The target is a Rieske domain-containing protein from Pseudomonadales, possibly a single domain of it.

Target sequence: MFVPLERLLNLEEGYRQRFLIKGLPIVLMVIEGKHILFEDRCPHQGASLFQGALTSDSIRCPRHGFEFDVHTGKAVNANCPELKLLNPAYERDRIGIDL

Starting nanobody, numbered sequentially like the target: QVQLQESGGGLVMTGGSLRLSCAVSGRTSSILILAWFRQAPGKEREFVSGMLPGVGYTYSADSVKDRFTISRDKTKNTVYLQMNSLKPEDTAVYYCAALLRGSGSSIYGPESYAYWGQGTQVTVSS

Backbone model:
Amino acid sequence: MFVPLERLLNLEEGYRQRFLIKGLPIVLMVIEGKHILFEDRCPHQGASLFQGALTSDSIRCPRHGFEFDVHTGKAVNANCPELKLLNPAYERDRIGIDL
Amino acid sequence: QVQLQESGGGLVMTGGSLRLSCAVSGRTSSILILAWFRQAPGKEREFVSGMLPGVGYTYSADSVKDRFTISRDKTKNTVYLQMNSLKPEDTAVYYCAALLRGSGSSIYGPESYAYWGQGTQVTVSS
Repeated sequence: MFVPLERLLNLEEGYRQRFLIKGLPIVLMVIEGKHILFEDRCPHQGASLFQGALTSDSIRCPRHGFEFDVHTGKAVNANCPELKLLNPAYERDRIGIDL
Repeated sequence: QVQLQESGGGLVMTGGSLRLSCAVSGRTSSILILAWFRQAPGKEREFVSGMLPGVGYTYSADSVKDRFTISRDKTKNTVYLQMNSLKPEDTAVYYCAALLRGSGSSIYGPESYAYWGQGTQVTVSS
């Protein structure tokens, strides 16, 4: 079942929004035209990454400074589990997720 | 800042196929959507098929979705429209258009597209 998150027309470079979908916190970002979607829970201890500092390819958890590559989910500066990436889905003029 | 140039139009018989090309140049990083529109004599410009060039999503008008396919060659900065099973009602001038990031009100409406090519005529004879 497709769950819409956002209109395609609203996806500007630098877009970052947080959504809560059936209890699951999700972040959608636009980086260099790419649509990046991940579960907004730091793999270390579950802190939100939404306010995390972003470099070109990594988001930094504000609690303990773990950094995750947003394209692969891999931790780049520590040995910890990966950020859970989600696959975006598309219908008509919307980006969303399939549940 | 974006230039679009169509080619590949011509005369084709009903049931035939034709591939249109659109050369894309200029500030291409600003483009959210590349699309094809068409305009038949006496009618308004209508959406045909579109794509998000940084993503694998394509979408088409219901009247053509089973017959027309939009695609892109990244190495040549070229967008294609493959048109199969052509009908006389497909006769029109076909335009390539670009919708820029942060603009527009509809991905289907021509008013949302900032840049346009000159058009290429497709004529489908019975």

All structures and binding outcomes described here are computed rather than measured.

Round 1 introduces L32V/G102R/I107R into the binder. L32 in CDR1 rests on L9, a helical residue of the target. In CDR3, G102 grazes target L9 and E12, while I107 lies against target L9 and D93. My read of the prediction is a probable large loss in affinity, and the starting design remains the current lead. The variant has no reliable placement on the target. Shortening one hydrophobic side chain and making another charged may spoil the packing around target L9, although no mutation is isolated.

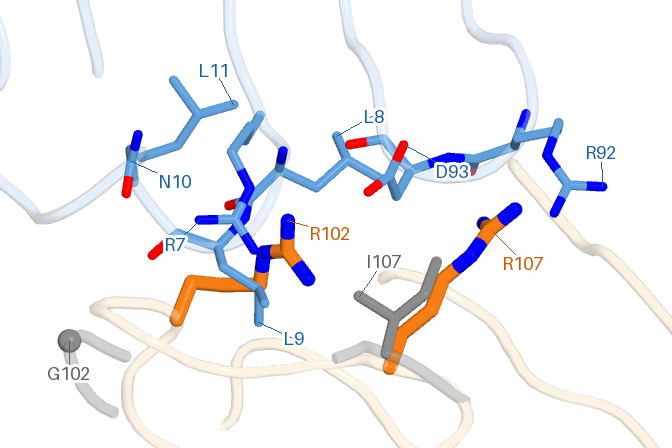
I107R and G102R overlaid on the earlier pose, with old side chains in gray, new ones in orange and target residues, including L8, L9 and D93, in blue. Throughout, dashed lines are the polar contacts of just the one model drawn; a bond that most other predictions lack is treated as absent in the text.

Round 2 tests G54L/E111D/Y113F. Neither G54 in CDR2 nor E111 and Y113 in CDR3 touch the target consistently. The computed result is tighter binding, and all three mutations are carried forward in the current lead. The new L54 settles against G33 in a target loop, while binder D111 and F113 still make no lasting contact. Glycine leaves its backbone accessible to a neighboring side chain, so leucine covering that surface is a plausible source of the gain, but the other mutations may contribute.

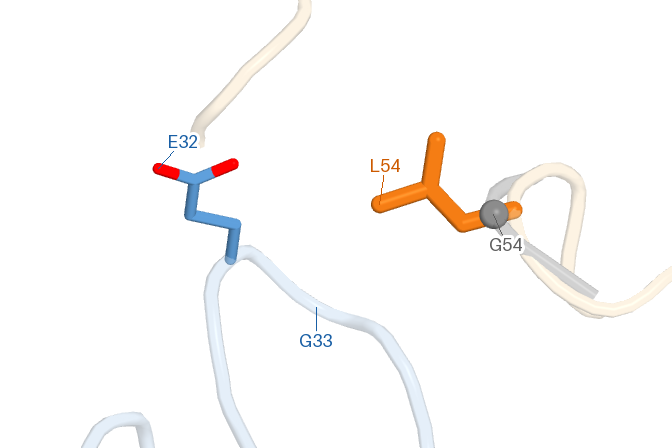
G54L beside target E32 and G33.

Round 3 makes L54Y/L99Y/Y108F. Binder L54 meets target G33, L99 in CDR3 rests on target L9, and Y108 only brushes target R92 and D93. With these mutations, the modelled binder appears to bind less tightly. Both new tyrosines keep their predecessors' partners and F108 now leans on target R92, but binder V55 loses its contact with target Y90. The bulkier rings may shift CDR2 enough to cost more than the new contact returns.

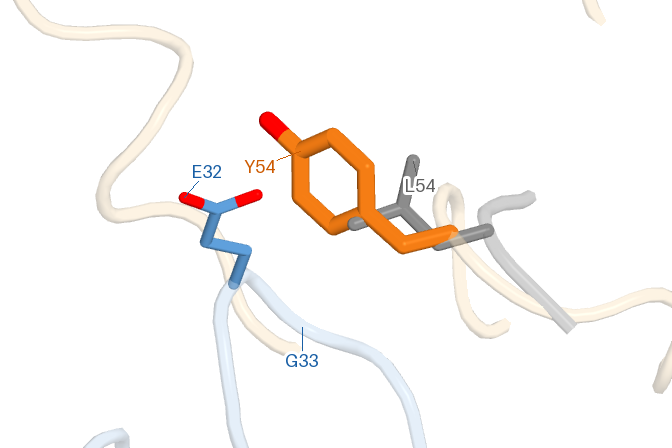
L54Y beside target E32 and G33.

Round 4 concerns V55P, at a CDR2 valine that lies against the target strand residues H35 and Y90. This variant's predicted binding is weaker than that of the current lead. Proline retains target Y90 but gives up H35. The branched valine seems better shaped to span the two aromatic side chains, and proline may also constrain the loop unfavorably.

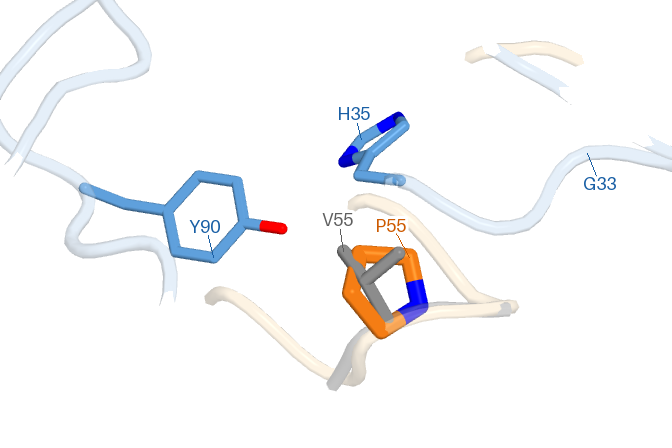
V55P with target G33, H35 and Y90.

Round 5 combines L32P/L54F/S105G. The two binder leucines contact target L9 and G33 respectively, and S105 in CDR3 forms a backbone hydrogen bond to target R7. I read the computation as a probable steep fall in affinity. No dependable pose emerges. Proline could distort CDR1, glycine could loosen CDR3 and phenylalanine could fit poorly against the target loop, but these effects cannot be separated.

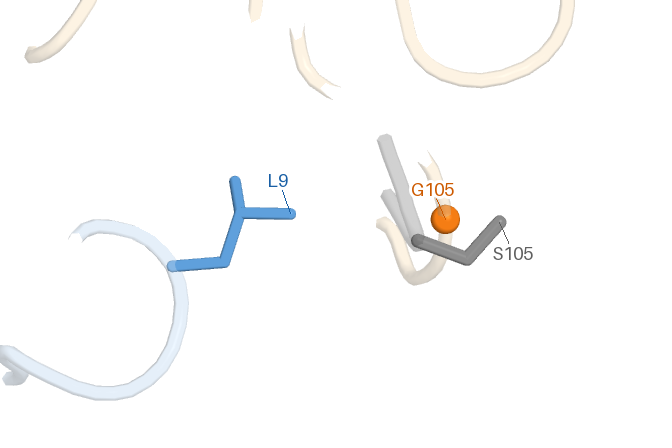
S105G overlaid on the earlier pose, near target L9.

Round 6 makes the single mutation G104L, at a CDR3 glycine that only skims target L9. Binding is computed to be much weaker. The complex is too uncertain to assign new contacts. Since the glycine contributes so little direct contact, its value probably lies in permitting a backbone conformation that leucine cannot easily adopt.

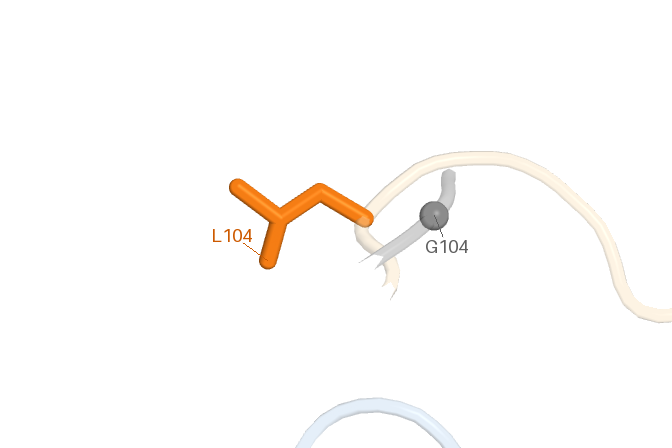
G104L, with no target residue near enough to be drawn.

Round 7 introduces L52Q/Y57V/S103N. In CDR2, L52 sits on target L8, and Y57 lies against target L8, Y90, E91 and R92 while hydrogen bonding to the R92 backbone. Binder S103 has only a glancing contact with target L9. So mutated, the binder appears in the prediction to bind far less tightly, and it finds no convincing position. A likely reason is the loss of cover over target L8, since glutamine is polar and valine has neither the reach nor the hydroxyl of tyrosine.

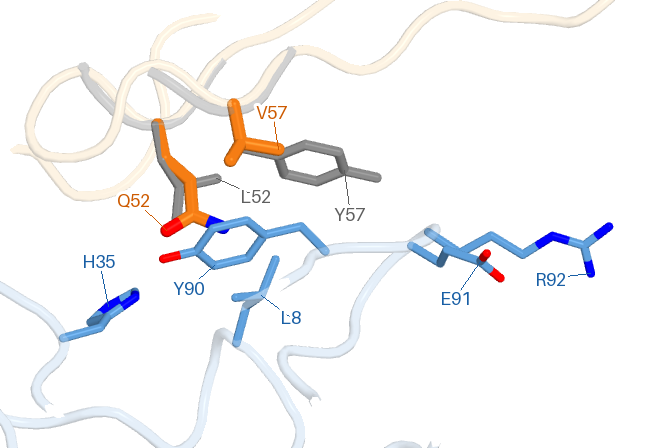
Y57V and L52Q overlaid on the earlier pose, with target L8, Y90, E91 and R92.

Round 8 examines S105K, at the serine whose backbone bonds to target R7. The variant's modelled binding is weaker than that of the current lead. The hydrogen bond survives, so the contacts do not explain the loss. One possibility is that lysine brings an unwelcome positive charge close to the target arginine.

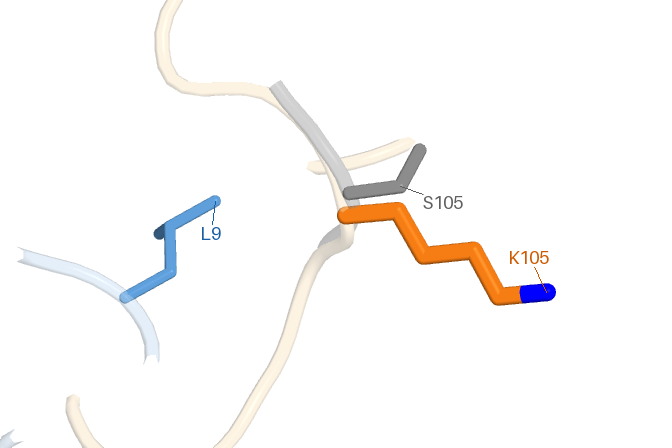
S105K near target L9.

Round 9 tests I107F, replacing the CDR3 isoleucine that nestles against target L9 and D93. My reading is that predicted affinity probably drops sharply. No trustworthy bound arrangement is found. As the only mutation, it shows that position 107 is sensitive in itself, perhaps because a space that suits a compact, branched side chain cannot take a rigid ring.

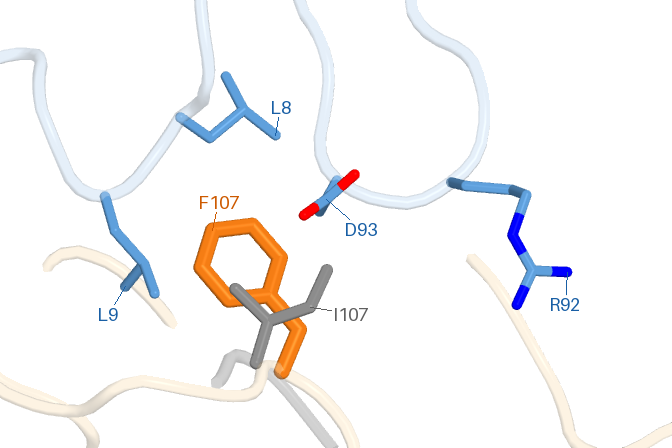
I107F among target L8, L9, R92 and D93.

Round 10 brings together L54Q/Y57F/S106I. Binder L54 covers target G33, Y57 spans the patch around target L8 and Y90 and bonds to the R92 backbone, and S106 grazes target L9. The calculation gives much weaker binding, with no well-defined pose. Phenylalanine keeps the ring but lacks the hydroxyl that presumably makes the hydrogen bond. That is an attractive explanation, though the other two mutations could equally be responsible.

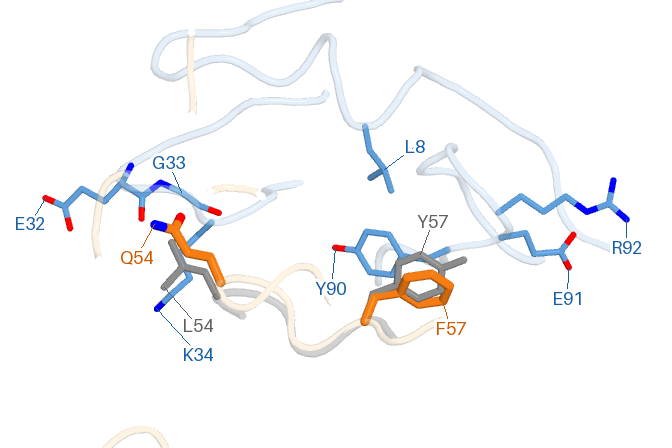
Y57F and L54Q overlaid on the earlier pose, with target L8, G33, Y90 and R92.

Round 11 applies S29L/L54G/D111E, returning positions 54 and 111 to their starting residues. Binder S29 in CDR1 and D111 have no persistent partner, whereas L54 rests on target G33. With these changes, the binder is predicted to hold the target far less tightly, and its placement becomes uncertain. The result agrees with a useful role for L54 without proving one, because an added leucine in CDR1 or the change at 111 might also do harm.

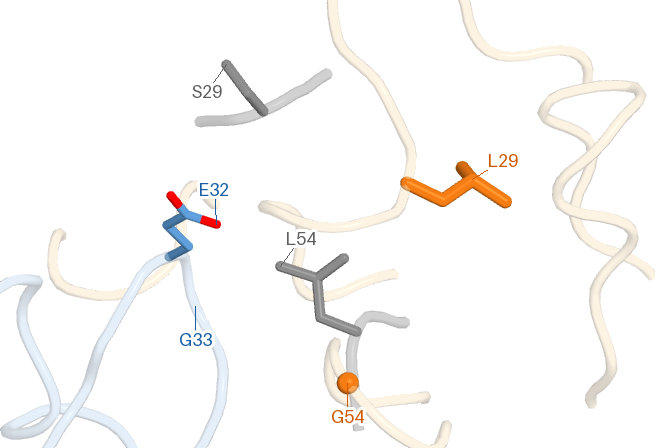
L54G and S29L overlaid on the earlier pose, with target E32 and G33.

Round 12 considers L32K, at the CDR1 leucine that lies on target L9. This variant's computed binding is stronger than that of the current lead, which it replaces, so K32 is carried forward with the round 2 mutations. The lysine hydrogen bonds to the backbone of target L8, L9 and L11 and forms a salt bridge with target E12. Here a short target helix gives way to a loop, and such helix ends typically leave carbonyl oxygens available. Lysine probably caps them with its ammonium group while pairing with the nearby glutamate. A position that makes a hydrophobic contact can thus be better served by a charged residue when polar partners lie within reach.

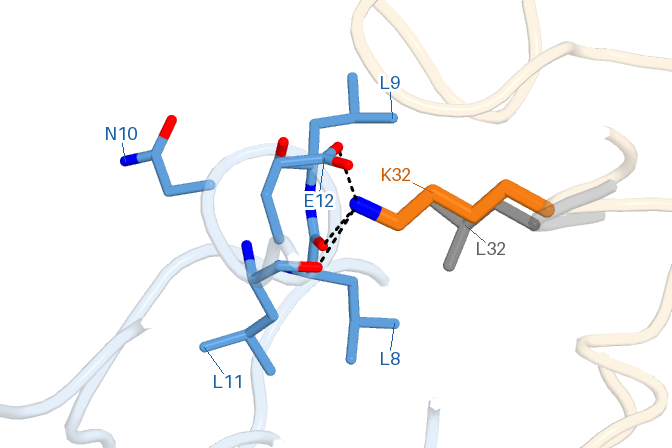
L32K with target L8, L9, L11 and E12.

Round 13 makes K32H/Y57W/S106F. Binder K32 engages the target's helix end and E12, Y57 contacts target L8 and Y90 and bonds to the R92 backbone, and S106 brushes target L9. I take the prediction to mean a probable large loss of affinity. The variant has no credible docked position. Histidine is shorter than lysine and mostly uncharged, and tryptophan is wider than tyrosine and lacks its hydroxyl, so both polar anchors may be compromised together.

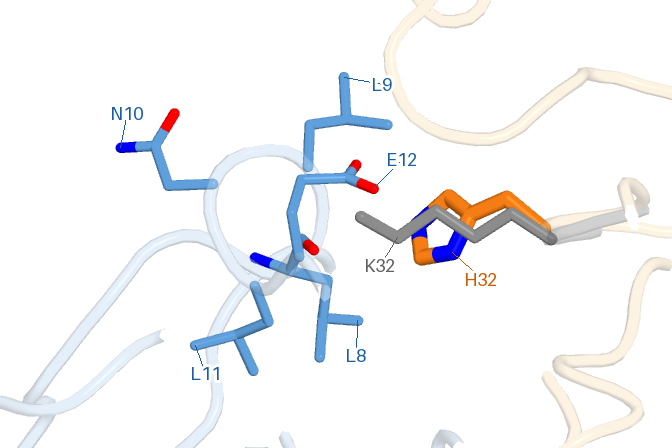
K32H overlaid on the earlier pose, with target L8, L9, L11 and E12.

Round 14 alters CDR3 with G104P/I107V/Y108G. Binder I107 fits against target L9 and D93, while G104 lightly touches target L9 and Y108 skims target R92 and D93. Computed binding is far weaker, and no new contacts can be assigned with confidence. Stiffening one point of the loop and freeing another may change its shape, while the shorter valine would offer less surface to target L9.

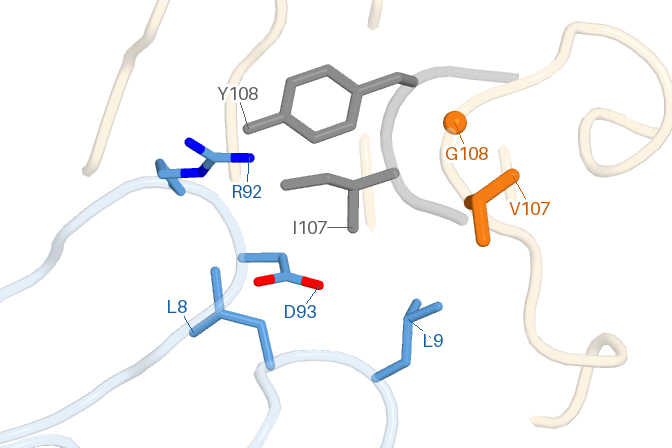
I107V and Y108G overlaid on the earlier pose, with target L9, R92 and D93.

Round 15 tests G102Y. In the current lead, this CDR3 glycine makes a backbone hydrogen bond to target E12. With tyrosine there, the modelled binder appears to bind much less tightly and lacks a settled pose. Glycine probably lets the loop approach target E12 closely, and a large ring could obstruct that approach or crowd the salt bridge made by binder K32.

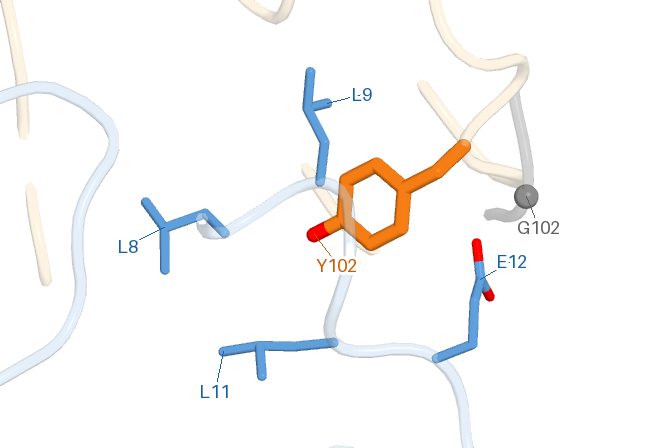
G102Y near target L9, L11 and E12.

Round 16 introduces S105M/S106D/Y108F. Binder S105 bonds through its backbone to target R7, S106 grazes target L9, and Y108 just reaches target R92 and D93. The variant's predicted binding falls far below that of the current lead. Yet M105 keeps the hydrogen bond, D106 still grazes target L9, and F108 rests against target R92, so the contacts leave the loss unexplained. A carboxylate beside the hydrophobic target L9 may be costly. Y108F also features in the predicted loss of round 3, but in neither case alone.

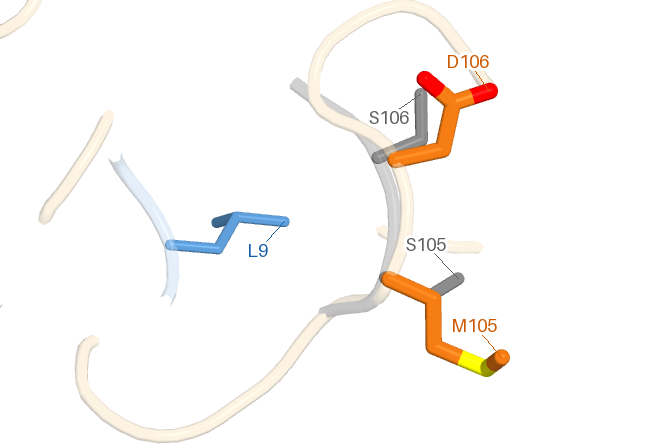
S105M and S106D near target L9.

Round 17 makes S105Y, again at the serine that bonds to target R7. My read of this prediction is that there is probably no real difference in affinity, and the current lead is retained. Tyrosine preserves the backbone hydrogen bond and adds no new contact. The position evidently has room for bulk, which suggests that size alone does not account for the lysine result in round 8.

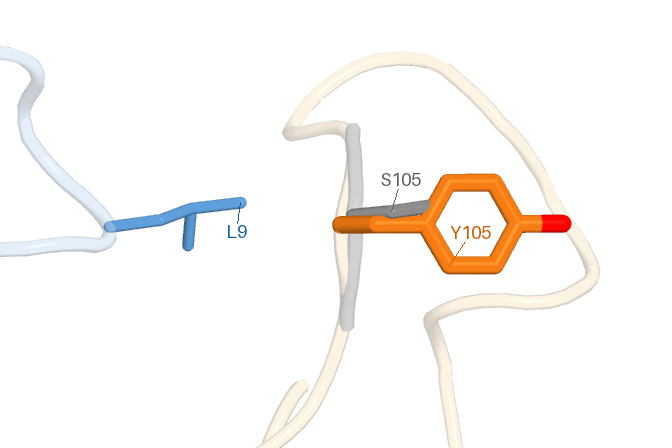
S105Y near target L9.

Round 18 combines S103F/S105R/I107Y. Binder S103 skims target L9, S105 bonds to target R7, and I107 lies against target L9 and D93. The computation returns much weaker binding, without a reliable complex. A ring at 107 and a positive charge at 105 each resemble a single mutation already predicted to be unfavorable, so both may contribute, while the effect of S103F is unknown.

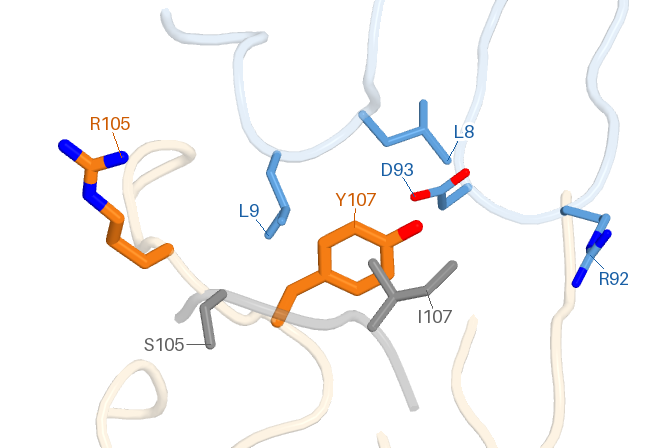
I107Y and S105R with target L8, L9, R92 and D93.

Round 19 applies L52M/R101N/Y108G. Binder L52 rests on target L8, while in CDR3 R101 brushes target E12 and Y108 brushes target R92 and D93. With these mutations, the binder is expected to bind far less tightly. It adopts a different pose, in which M52 contacts target L8 and L9, N101 has no consistent partner, and G108 just reaches target R94. The peripheral arginine and tyrosine may help to orient the binder despite their slight contacts, although the methionine could also drive the shift.

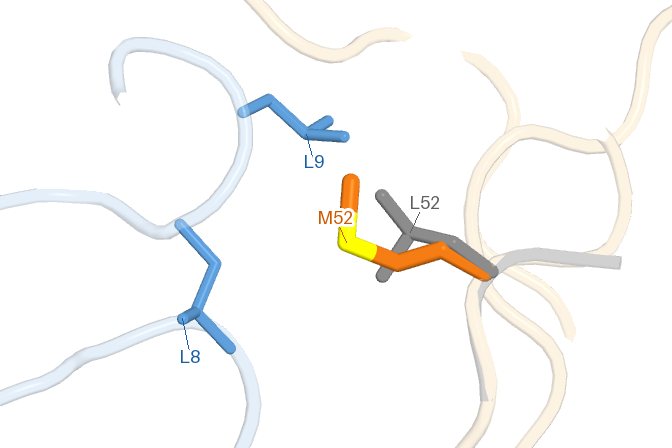
L52M with target L8 and L9, the earlier binder overlaid on the variant's pose.

The best design overall is that of round 12, which carries L32K/G54L/E111D/Y113F. It is predicted to bind far better than the starting nanobody, and its interface is modelled with moderate confidence.

Final sequence: QVQLQESGGGLVMTGGSLRLSCAVSGRTSSIKILAWFRQAPGKEREFVSGMLPLVGYTYSADSVKDRFTISRDKTKNTVYLQMNSLKPEDTAVYYCAALLRGSGSSIYGPDSFAYWGQGTQVTVSS

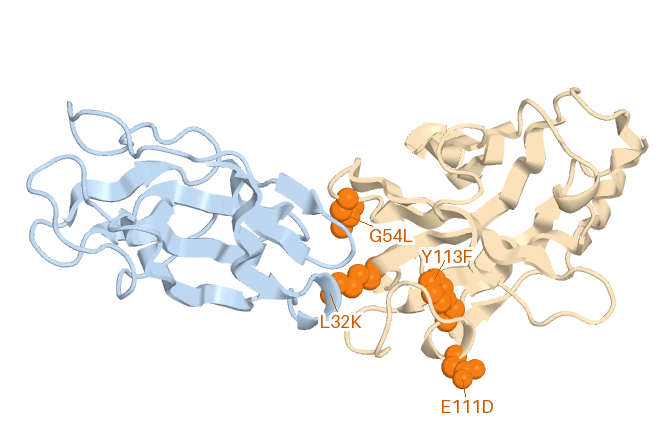
The whole final complex, with the target in pale blue, the binder in pale orange and the side chains of L32K/G54L/E111D/Y113F as orange spheres.

The predictions favor a binder that covers target L8 and L9 with hydrophobic side chains and satisfies the polar groups around them. The clearest preference is for lysine at binder position 32, where it reaches both the backbone at the target's helix end and E12. Aliphatic residues supply much of the cover, with binder L52 on target L8 and binder L99 and I107 on target L9. In CDR2, the favored design keeps Y57 against target L8, Y90 and the R92 backbone, V55 against target H35, and L54 against target G33. In CDR3, it keeps glycine at 102 and 104 and uses the backbone of 102 and 105 to bond to target E12 and R7, with either serine or tyrosine acceptable at 105. The support for binder positions 52, 54, 57 and 99 is less direct, since they change only in combination.

Single mutations argue against bulky replacements for the binder's glycines at 102 and 104, an aromatic ring at 107, lysine at 105 and proline at 55. Combined mutations add more tentative warnings against polar residues at 52 and 54 and against replacing the tyrosines at 57 and 108.